# Tuning a nanobody against a DUF2147 protein

The target is a DUF2147 domain-containing protein from Mucilaginibacter: MEKLLTLRGLGITLLLTLFAANGIATSSNCDQIIGTWMGSEKNIVVQVYKDGDSFKASIVWFDDSDDKSKPMDTRLDYKNPDKSLRTRKVLGMQVLKNLEYNTSSNSWENGVIYDAKNGHEWNSCASIDKEGILKVTGYWHFKFIGKSIKFNRISSSDRLLTSR

The starting binder is a nanobody: EVQLVESGGGLVQPGGSLRLSCAASGFTFSSAIMYWVRQAPGKGLEWVSEINIDDTETKYPDSVKGRFTISRDNAKNTLYLQMNSLRPEDTAVYYCAKLVFKPSGGTLDYRGQGTLVTVSS

Modelled complex:
């Protein structure tokens, strides 16, 4: 009786081991930041993507209801301190760059965030919490006195098929 | 106005290949997340691929992964779908779509006439 239970237990253990090994889709923790993210105030969407060994983000949508005469796709980065960049569109513009994944802290560090509303750059870091919320912090010298923006992932499976 | 014009469909035997194209105009193509969706006879719409704004990230459902490849040429405002190892179940009208955002979330905008792909022997 005990030998038969041991053999069946070993068989069950092997099956559980195989399911665990076969059921794990491996993805790098550094790639968890990749995706489409809506700000918690629901007025901006950015897409985060890889840039060599680092990560960057570009604006793919923002709320333009504040000025009916200037649709989203016509607005320019006119407050940029670099005069040669003032004619670029806000739509499609990079707002995060140089974020580097740190395995020790499970965070993205040493980045730069650009605030087009004021024409300013800040140091930036980011993390994803256990609920999957992306927190991007902009800071000057020390992170603890910085300002943070929270983002929710927009999943492909949550998209609705409309229009025609 | 936004226009999406699909082409490249046709009749092909099982195991064959087709390349679909979508010419886009009336919006900033290089800042749009783009999709291919399809509708088989008597069925609802099904997404078959997604591509990010600069093509560094692509997504596919398991039904087409490894057989279909989405790509884009932002200089030409054109989206592509390379379909290989075609099966009878791939028979559908294929549409390109752009993702449209609102505060309530994202929806797919597919407004072209589509292009018919028929896979039969």
């Amino acid at each position: 009786m005990e030998k038969l239970l041991t053999l069946r237990g070993l068989g069950i253990t092997l099956l559980l081991t195989l399911f665990a090994a076969n059921g794990i889709a491996t993805s790098s923790n550094c790639d968890q930041i990749i995706g489409t993210w809506m700000g918690s105030e629901k007025n901006i969407v950015v897409q985060v993507y890889k840039d060599g060994d680092s990560f960057k983000a570009s604006i793919v949508w923002f709320d333009d209801s504040d000025d009916k005469s200037k649709p989203m796709d016509t607005r320019l980065d006119y407050k940029n301190p670099d005069k040669s960049l003032r004619t670029r569109k806000v739509l499609g513009m990079q707002v995060l760059k140089n974020l580097e994944y740190n395995t020790s802290s499970n965070s993205w560090e040493n980045g730069v965030i650009y605030d087009a509303k004021n024409g300013h750059e800040w140091n930036s870091c980011a993390s994803i919490d256990k609920e999957g919320i992306l927190k991007v912090t902009g800071y000057w010298h020390f992170k603890f006195i910085g300002k943070s923006i929270k983002f929710n992932r927009i999943s492909s499976s949550d998209r609705l098929l409309t229009s025609r | 106005e936004v226009q999406l014009v699909e082409s490249g469909g046709g009749l092909v035997q099982p195991g064959g290949s087709l390349r679909l194209s979508c010419a886009a105009s009336g919006f900033t193509f290089s800042s749009a997340i783009m999709y291919w969706v399809r509708q088989a006879p008597g069925k609802g719409l099904e997404w078959v691929s997604e591509i990010n704004i600069d093509d560094t990230e692509t997504k596919y459902p398991d039904s087409v992964k490894g057989r279909f490849t989405i790509s884009r040429d932002n200089a030409k405002n054109t989206l592509y779908l390379q379909m290989n190892s075609l099966r009878p179940e791939d028979t559908a009208v294929y549409y390109c779509a752009k993702l449209v955002f609102k505060p309530s979330g994202g929806t797919l905008d597919y407004r072209g006439q589509g292009t018919l792909v028929t896979v039969s022997s």

The nanobody's CDR loops cover a largely hydrophobic patch formed by the target's Thr36, Val45, Val60, Trp61 and Ile154. The site also takes in the target's Gln47, Tyr49 and Leu91, and its tail, which ends at Arg164. Numbering is sequential along each chain and follows no antibody scheme.

All structures and changes in binding here come from computation, not experiment. Each variant is built on, and compared with, the best design so far, called the template.

## 1. N52D and Y110E

The binder's Asn52 rests against the target's Gln47, and its Tyr110 against Thr162 and Arg164. What happens if both become acidic?

Computed binding goes down sharply. No reliable pose emerges, so we can only suspect the added charges or the missing ring.

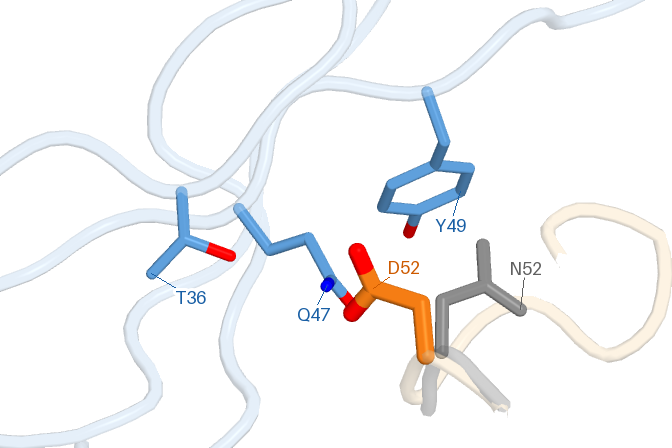
N52D is laid onto the template's pose near Thr36, Gln47 and Tyr49, with the old side chain gray, the new one orange and target residues blue. Dashes in these pictures mark polar contacts in a single prediction; some don't hold up in repeat predictions, and the text doesn't count them.

## 2. P103R and G106A

In CDR3, Pro103 lies against the target's Trp61, while Gly106 grazes the tail. How do arginine and alanine compare?

This variant scores far above the template and replaces it. Arg103 forms a salt bridge with the target's Asp63, hydrogen-bonds to the Glu41 backbone and leans on Lys42. Ala106 only brushes the target's Ile154 and Leu160. The arginine's polar contacts seem the likelier cause, though the swaps come together.

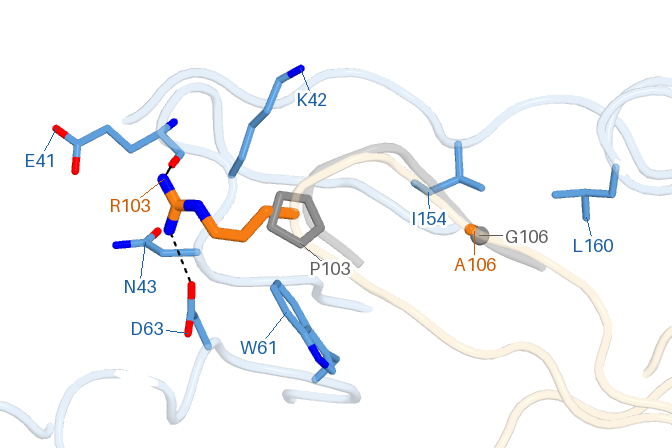
P103R and G106A appear with the target's Glu41, Lys42, Trp61, Asp63 and Leu160.

## 3. L99V and F101M

The binder's Leu99 meets the target's Leu160, and its Phe101 sits in the hydrophobic patch, with a backbone hydrogen bond to Trp61. What do valine and methionine do here?

They make a much poorer predicted binder, with no dependable pose. Both remain hydrophobic, which suggests that size and shape matter at one or both positions.

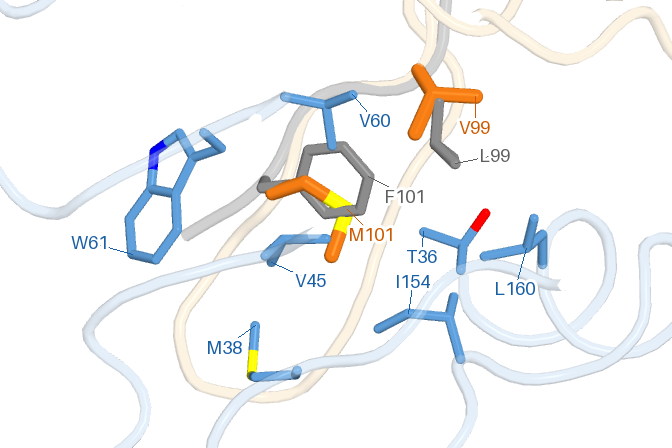
F101M and L99V are overlaid on the template's pose beside the target's Val45, Val60, Trp61 and Leu160.

## 4. S31A and D55G

What follows from trimming the binder's Ser31, which touches the target's Leu91, along with Asp55 in CDR2, which has no steady partner?

Computed binding goes up, and both swaps join the template. Ala31 still touches Leu91, and Gly55 stays unpartnered. The binder's Thr28 gains a hydrogen bond to the target's Lys89, while Asn52 eases off Gln47. Alanine may suit the greasy leucine better, or glycine may relax its loop.

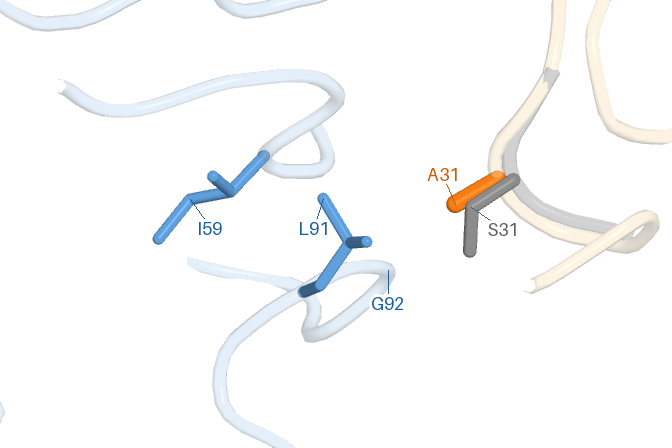
S31A is shown with the target's Ile59, Leu91 and Gly92.

## 5. I33Y and Y110R

Ile33 in CDR1 presses on the target's Thr36 and Gln47, and Tyr110 in CDR3 on Arg164. How do tyrosine and arginine fare in their places?

The variant is expected to be a much weaker binder. Tyr33 hydrogen-bonds to Thr36 and Gln47, but the pose shifts and Arg110 holds no lasting contact. Crowding at position 33 and repulsion from Arg164 are both plausible.

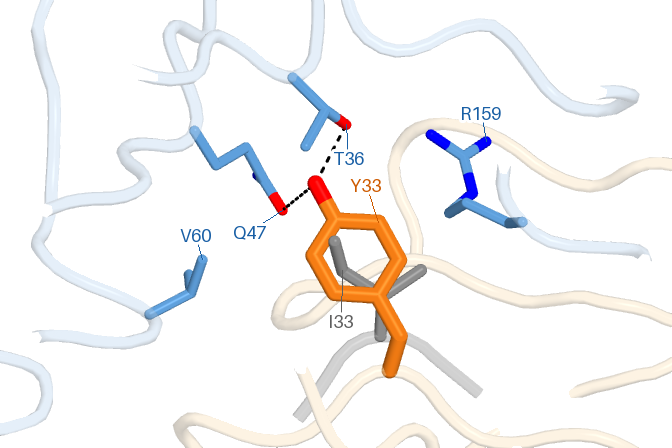
I33Y appears among the target's Thr36, Gln47, Val60 and Arg159.

## 6. I53L and R103P

The binder's Ile53 touches the target's Tyr49 and Val60 and makes a backbone hydrogen bond to Gln47. Its Arg103 engages Glu41, Lys42 and Asp63. What if they become leucine and proline?

The result scores below the template. Leu53 adds contact with the target's Ser58 but lacks the Gln47 bond, and Pro103 trades the arginine's partners for Trp61. Lost polar contacts probably account for the drop.

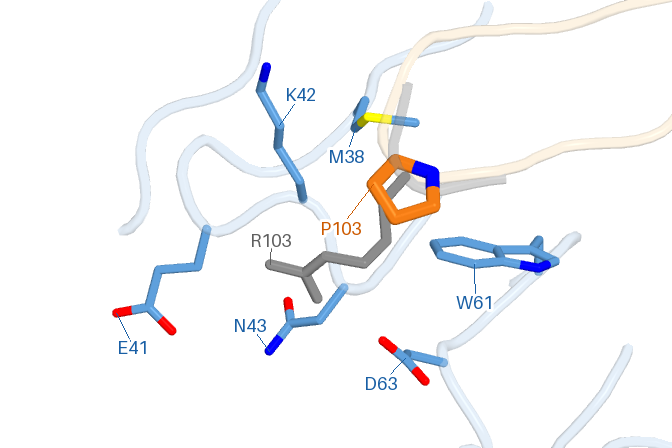
R103P is drawn with the target's Glu41, Lys42, Trp61 and Asp63.

## 7. D54W and K102V

The binder's Asp54 lies against the target's Tyr49, while its Lys102 skims Met38 and Trp61. What comes of making both hydrophobic?

Computed binding stays about level, and the template stands. Trp54 spreads over the target's Gln47, Tyr49 and Ser58, but the binder's Ile53 loses Tyr49, perhaps cancelling any gain. Val102 remains peripheral.

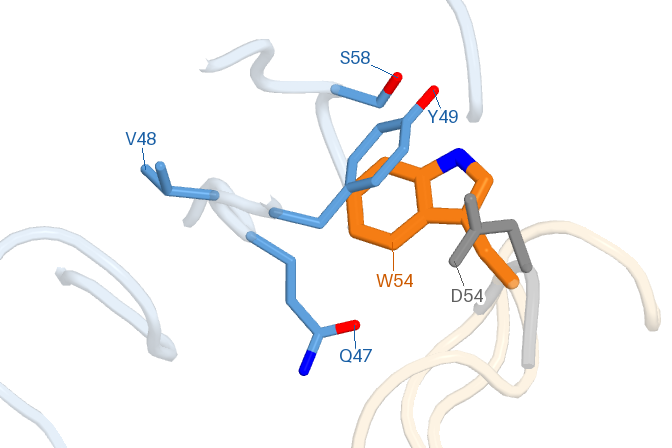
D54W sits beside the target's Gln47, Tyr49 and Ser58.

## 8. N52H and K102R

The binder's Asn52 now only grazes the target's Gln47 and Tyr49, as its Lys102 does Met38 and Trp61. Where do histidine and arginine leave the design?

It scores about the same, so neither swap is kept. His52 hydrogen-bonds to Gln47, and Arg102 stays at the margin. The binder's Thr107 settles against the target's Thr162, but Ile53 again loses Tyr49, so the changes may balance.

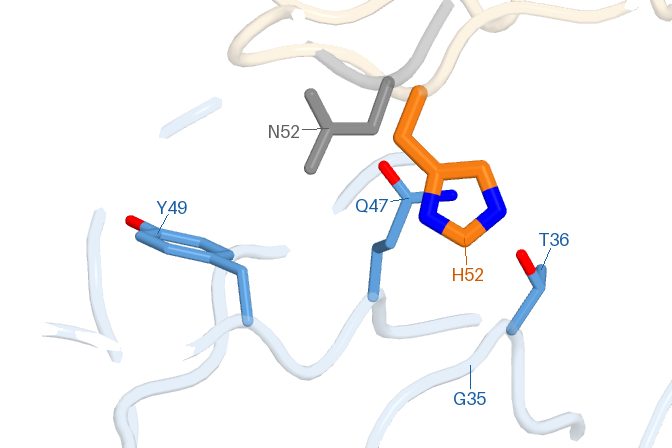
N52H is shown near the target's Thr36, Gln47 and Tyr49.

## 9. R103P and A106G

The binder's Arg103 holds the target's Glu41, Lys42 and Asp63, and its Ala106 brushes Leu160. What if both revert to their starting residues?

Computed binding goes down steeply. Pro103 scarcely reaches the target's Met38 and Lys42, Gly106 still brushes Leu160, and the framework's Trp47 loses the target's Ser157. The fall exceeds that of variant 6, which shares R103P, hinting that alanine contributes too, perhaps by steadying the loop.

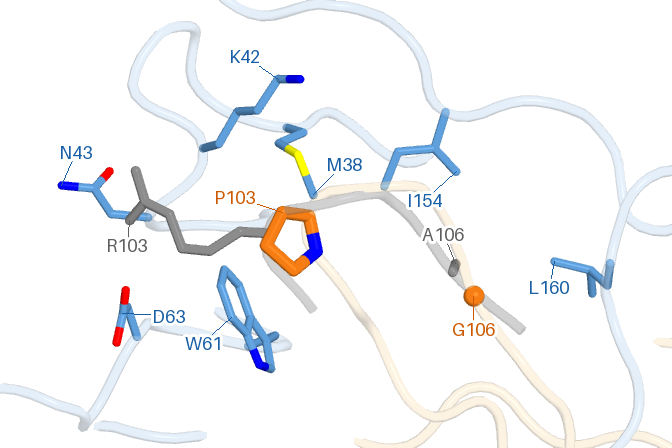
R103P and A106G appear with the target's Met38, Lys42, Asp63 and Leu160.

## 10. K102W and T107M

In CDR3, Lys102 lightly touches the target's Met38 and Trp61, and Thr107 its Thr162. How does extra bulk play out?

This is a far poorer predicted binder. Trp102 keeps the same faint contacts, and Met107 has no steady one. These small differences do not explain so large a drop.

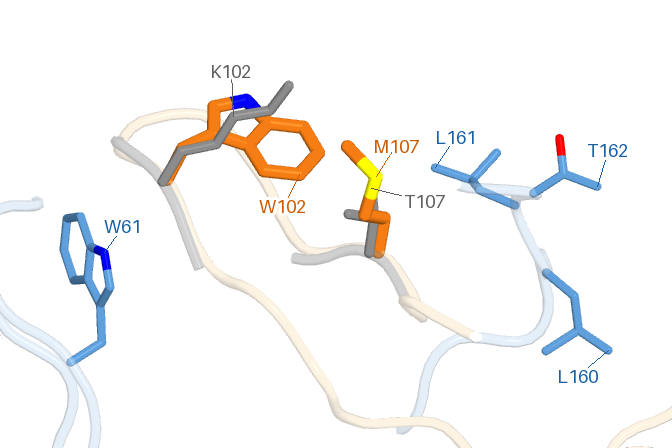
K102W and T107M are drawn with the target's Trp61, Leu160, Leu161 and Thr162.

## 11. I53V and T56E

In CDR2, Ile53 spans the target's Tyr49 and Val60, while Thr56 skims Tyr49 and Lys50. What do valine and glutamate bring?

The variant is expected to be a weaker binder. Val53 keeps the backbone bond to Gln47 and touches Tyr49, but misses Val60. Glu56 merely grazes Lys50, forming no salt bridge. Valine's shorter reach may be the cost.

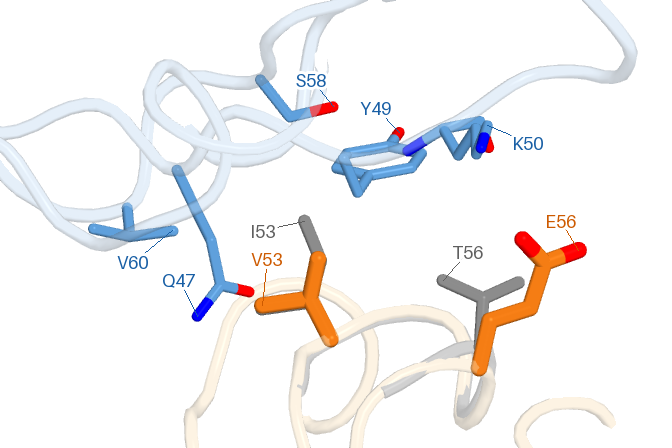
I53V and T56E lie near the target's Gln47, Tyr49, Lys50 and Val60.

## 12. E50L and A106L

The binder's Glu50 hydrogen-bonds to the target's Ser157, and its Ala106 just reaches Leu160. What about leucine at both positions?

The pair scores far below the template. Leu106 nestles against Leu160, but Leu50 cannot make the side-chain hydrogen bond. That loss may outweigh the new packing, or the larger residue may strain CDR3.

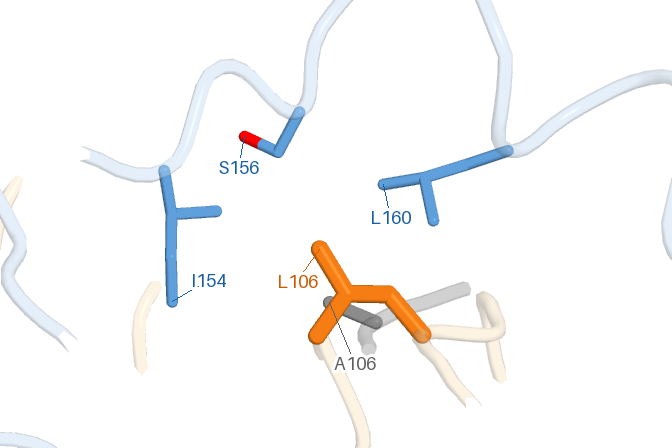
A106L is shown with the target's Ile154, Ser156 and Leu160.

## 13. F101Y and R103W

The binder's Phe101 occupies the hydrophobic patch, and its Arg103 pairs with the target's Asp63. How does the site receive tyrosine and tryptophan?

Computed binding goes down a long way, and no trustworthy pose is found. Tryptophan cannot form the salt bridge, and tyrosine's hydroxyl may be costly to bury.

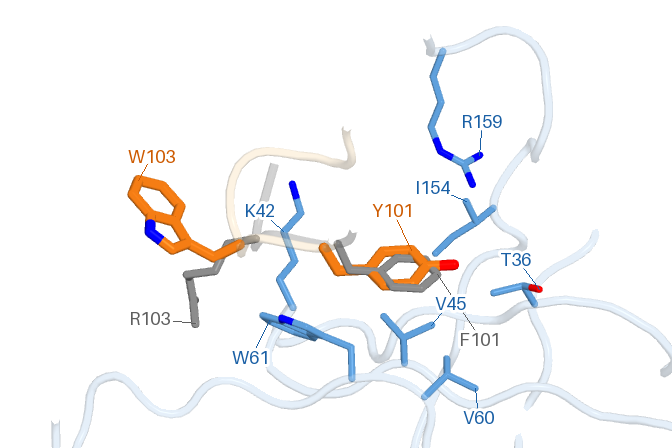
F101Y and R103W appear with the target's Lys42, Val45, Val60 and Trp61.

## 14. R103Y and Y110W

Suppose tyrosine replaces Arg103, partner of the target's Glu41, Lys42 and Asp63, and tryptophan replaces Tyr110, beside the target's Arg164. What then?

A much poorer predicted binder results. Trp110 keeps the Arg164 contact and adds a backbone hydrogen bond, whereas Tyr103 manages only a hydrogen bond to Asp63. A neutral side chain seems a poor substitute for the arginine.

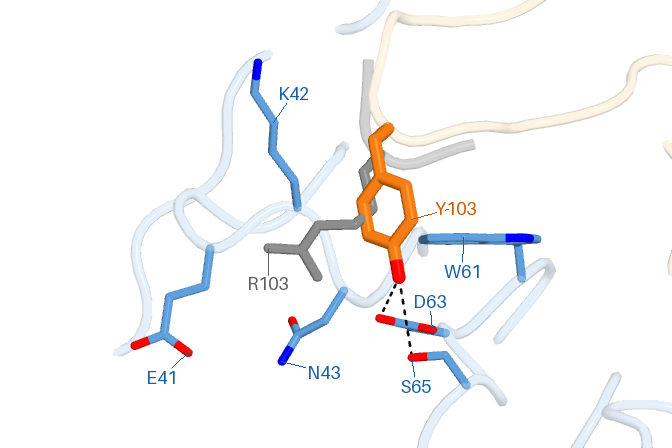
R103Y is drawn beside the target's Glu41, Lys42, Trp61 and Asp63.

## 15. R103L and Y110Q

How do leucine and glutamine do at those same positions, where the template contacts the target's Asp63 and Arg164?

They score below the template. Leu103 retains only packing against the target's Lys42, and Gln110 has no stable partner. The binder's Thr28 gains a hydrogen bond to the target's Asp73 and its Tyr35 meets Leu160, which may cushion the loss.

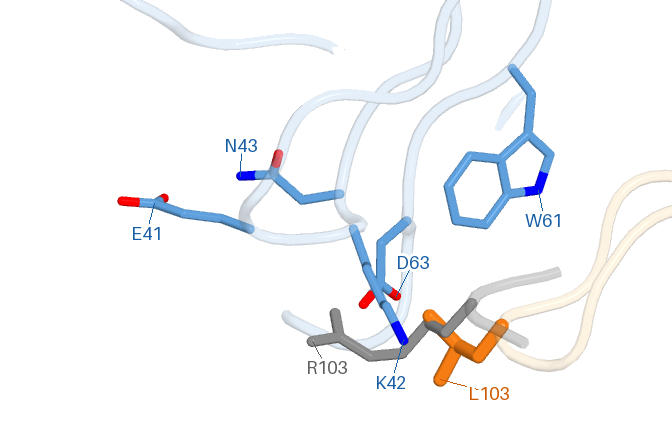
R103L appears near the target's Glu41, Lys42 and Asp63.

## What this target wants

The best design is variant 4, which carries S31A, D55G, P103R and G106A and is a far better predicted binder than the start: EVQLVESGGGLVQPGGSLRLSCAASGFTFSAAIMYWVRQAPGKGLEWVSEINIDGTETKYPDSVKGRFTISRDNAKNTLYLQMNSLRPEDTAVYYCAKLVFKRSGATLDYRGQGTLVTVSS

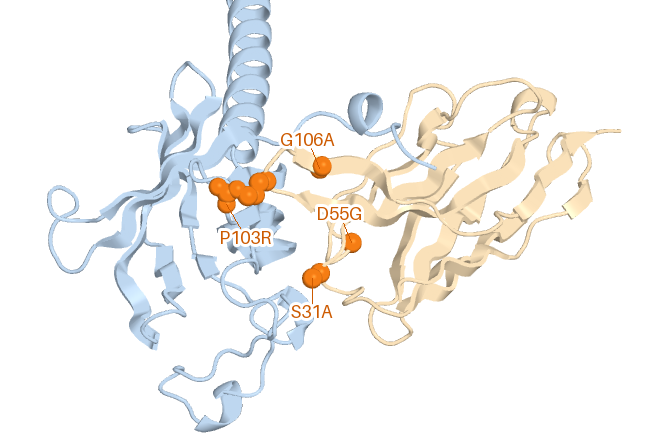
The whole final complex shows the target in pale blue and the binder in pale orange, with side chains that differ from the start as orange spheres.

In CDR3, the predictions favor phenylalanine at 101 for the hydrophobic patch and arginine at 103 for the target's Asp63 and the backbone of Glu41 and Lys42. They favor isoleucine at 33 and 53, around the target's Gln47. The target's tail is held by the binder's Glu50 at Ser157, Leu99 at Leu160 and Tyr110 at Arg164. Small residues appear to suit positions 31, 55 and 106, while 52 and 54 tolerate the larger ones tried in variants 7 and 8.

The predictions disfavor removing the charge at 103, altering the ring at 101, giving up the hydrogen bond at 50, putting a charge at 110, and adding bulk at 33 or at 102 and 107 together. Because every variant carries two swaps, each single-position preference remains an inference.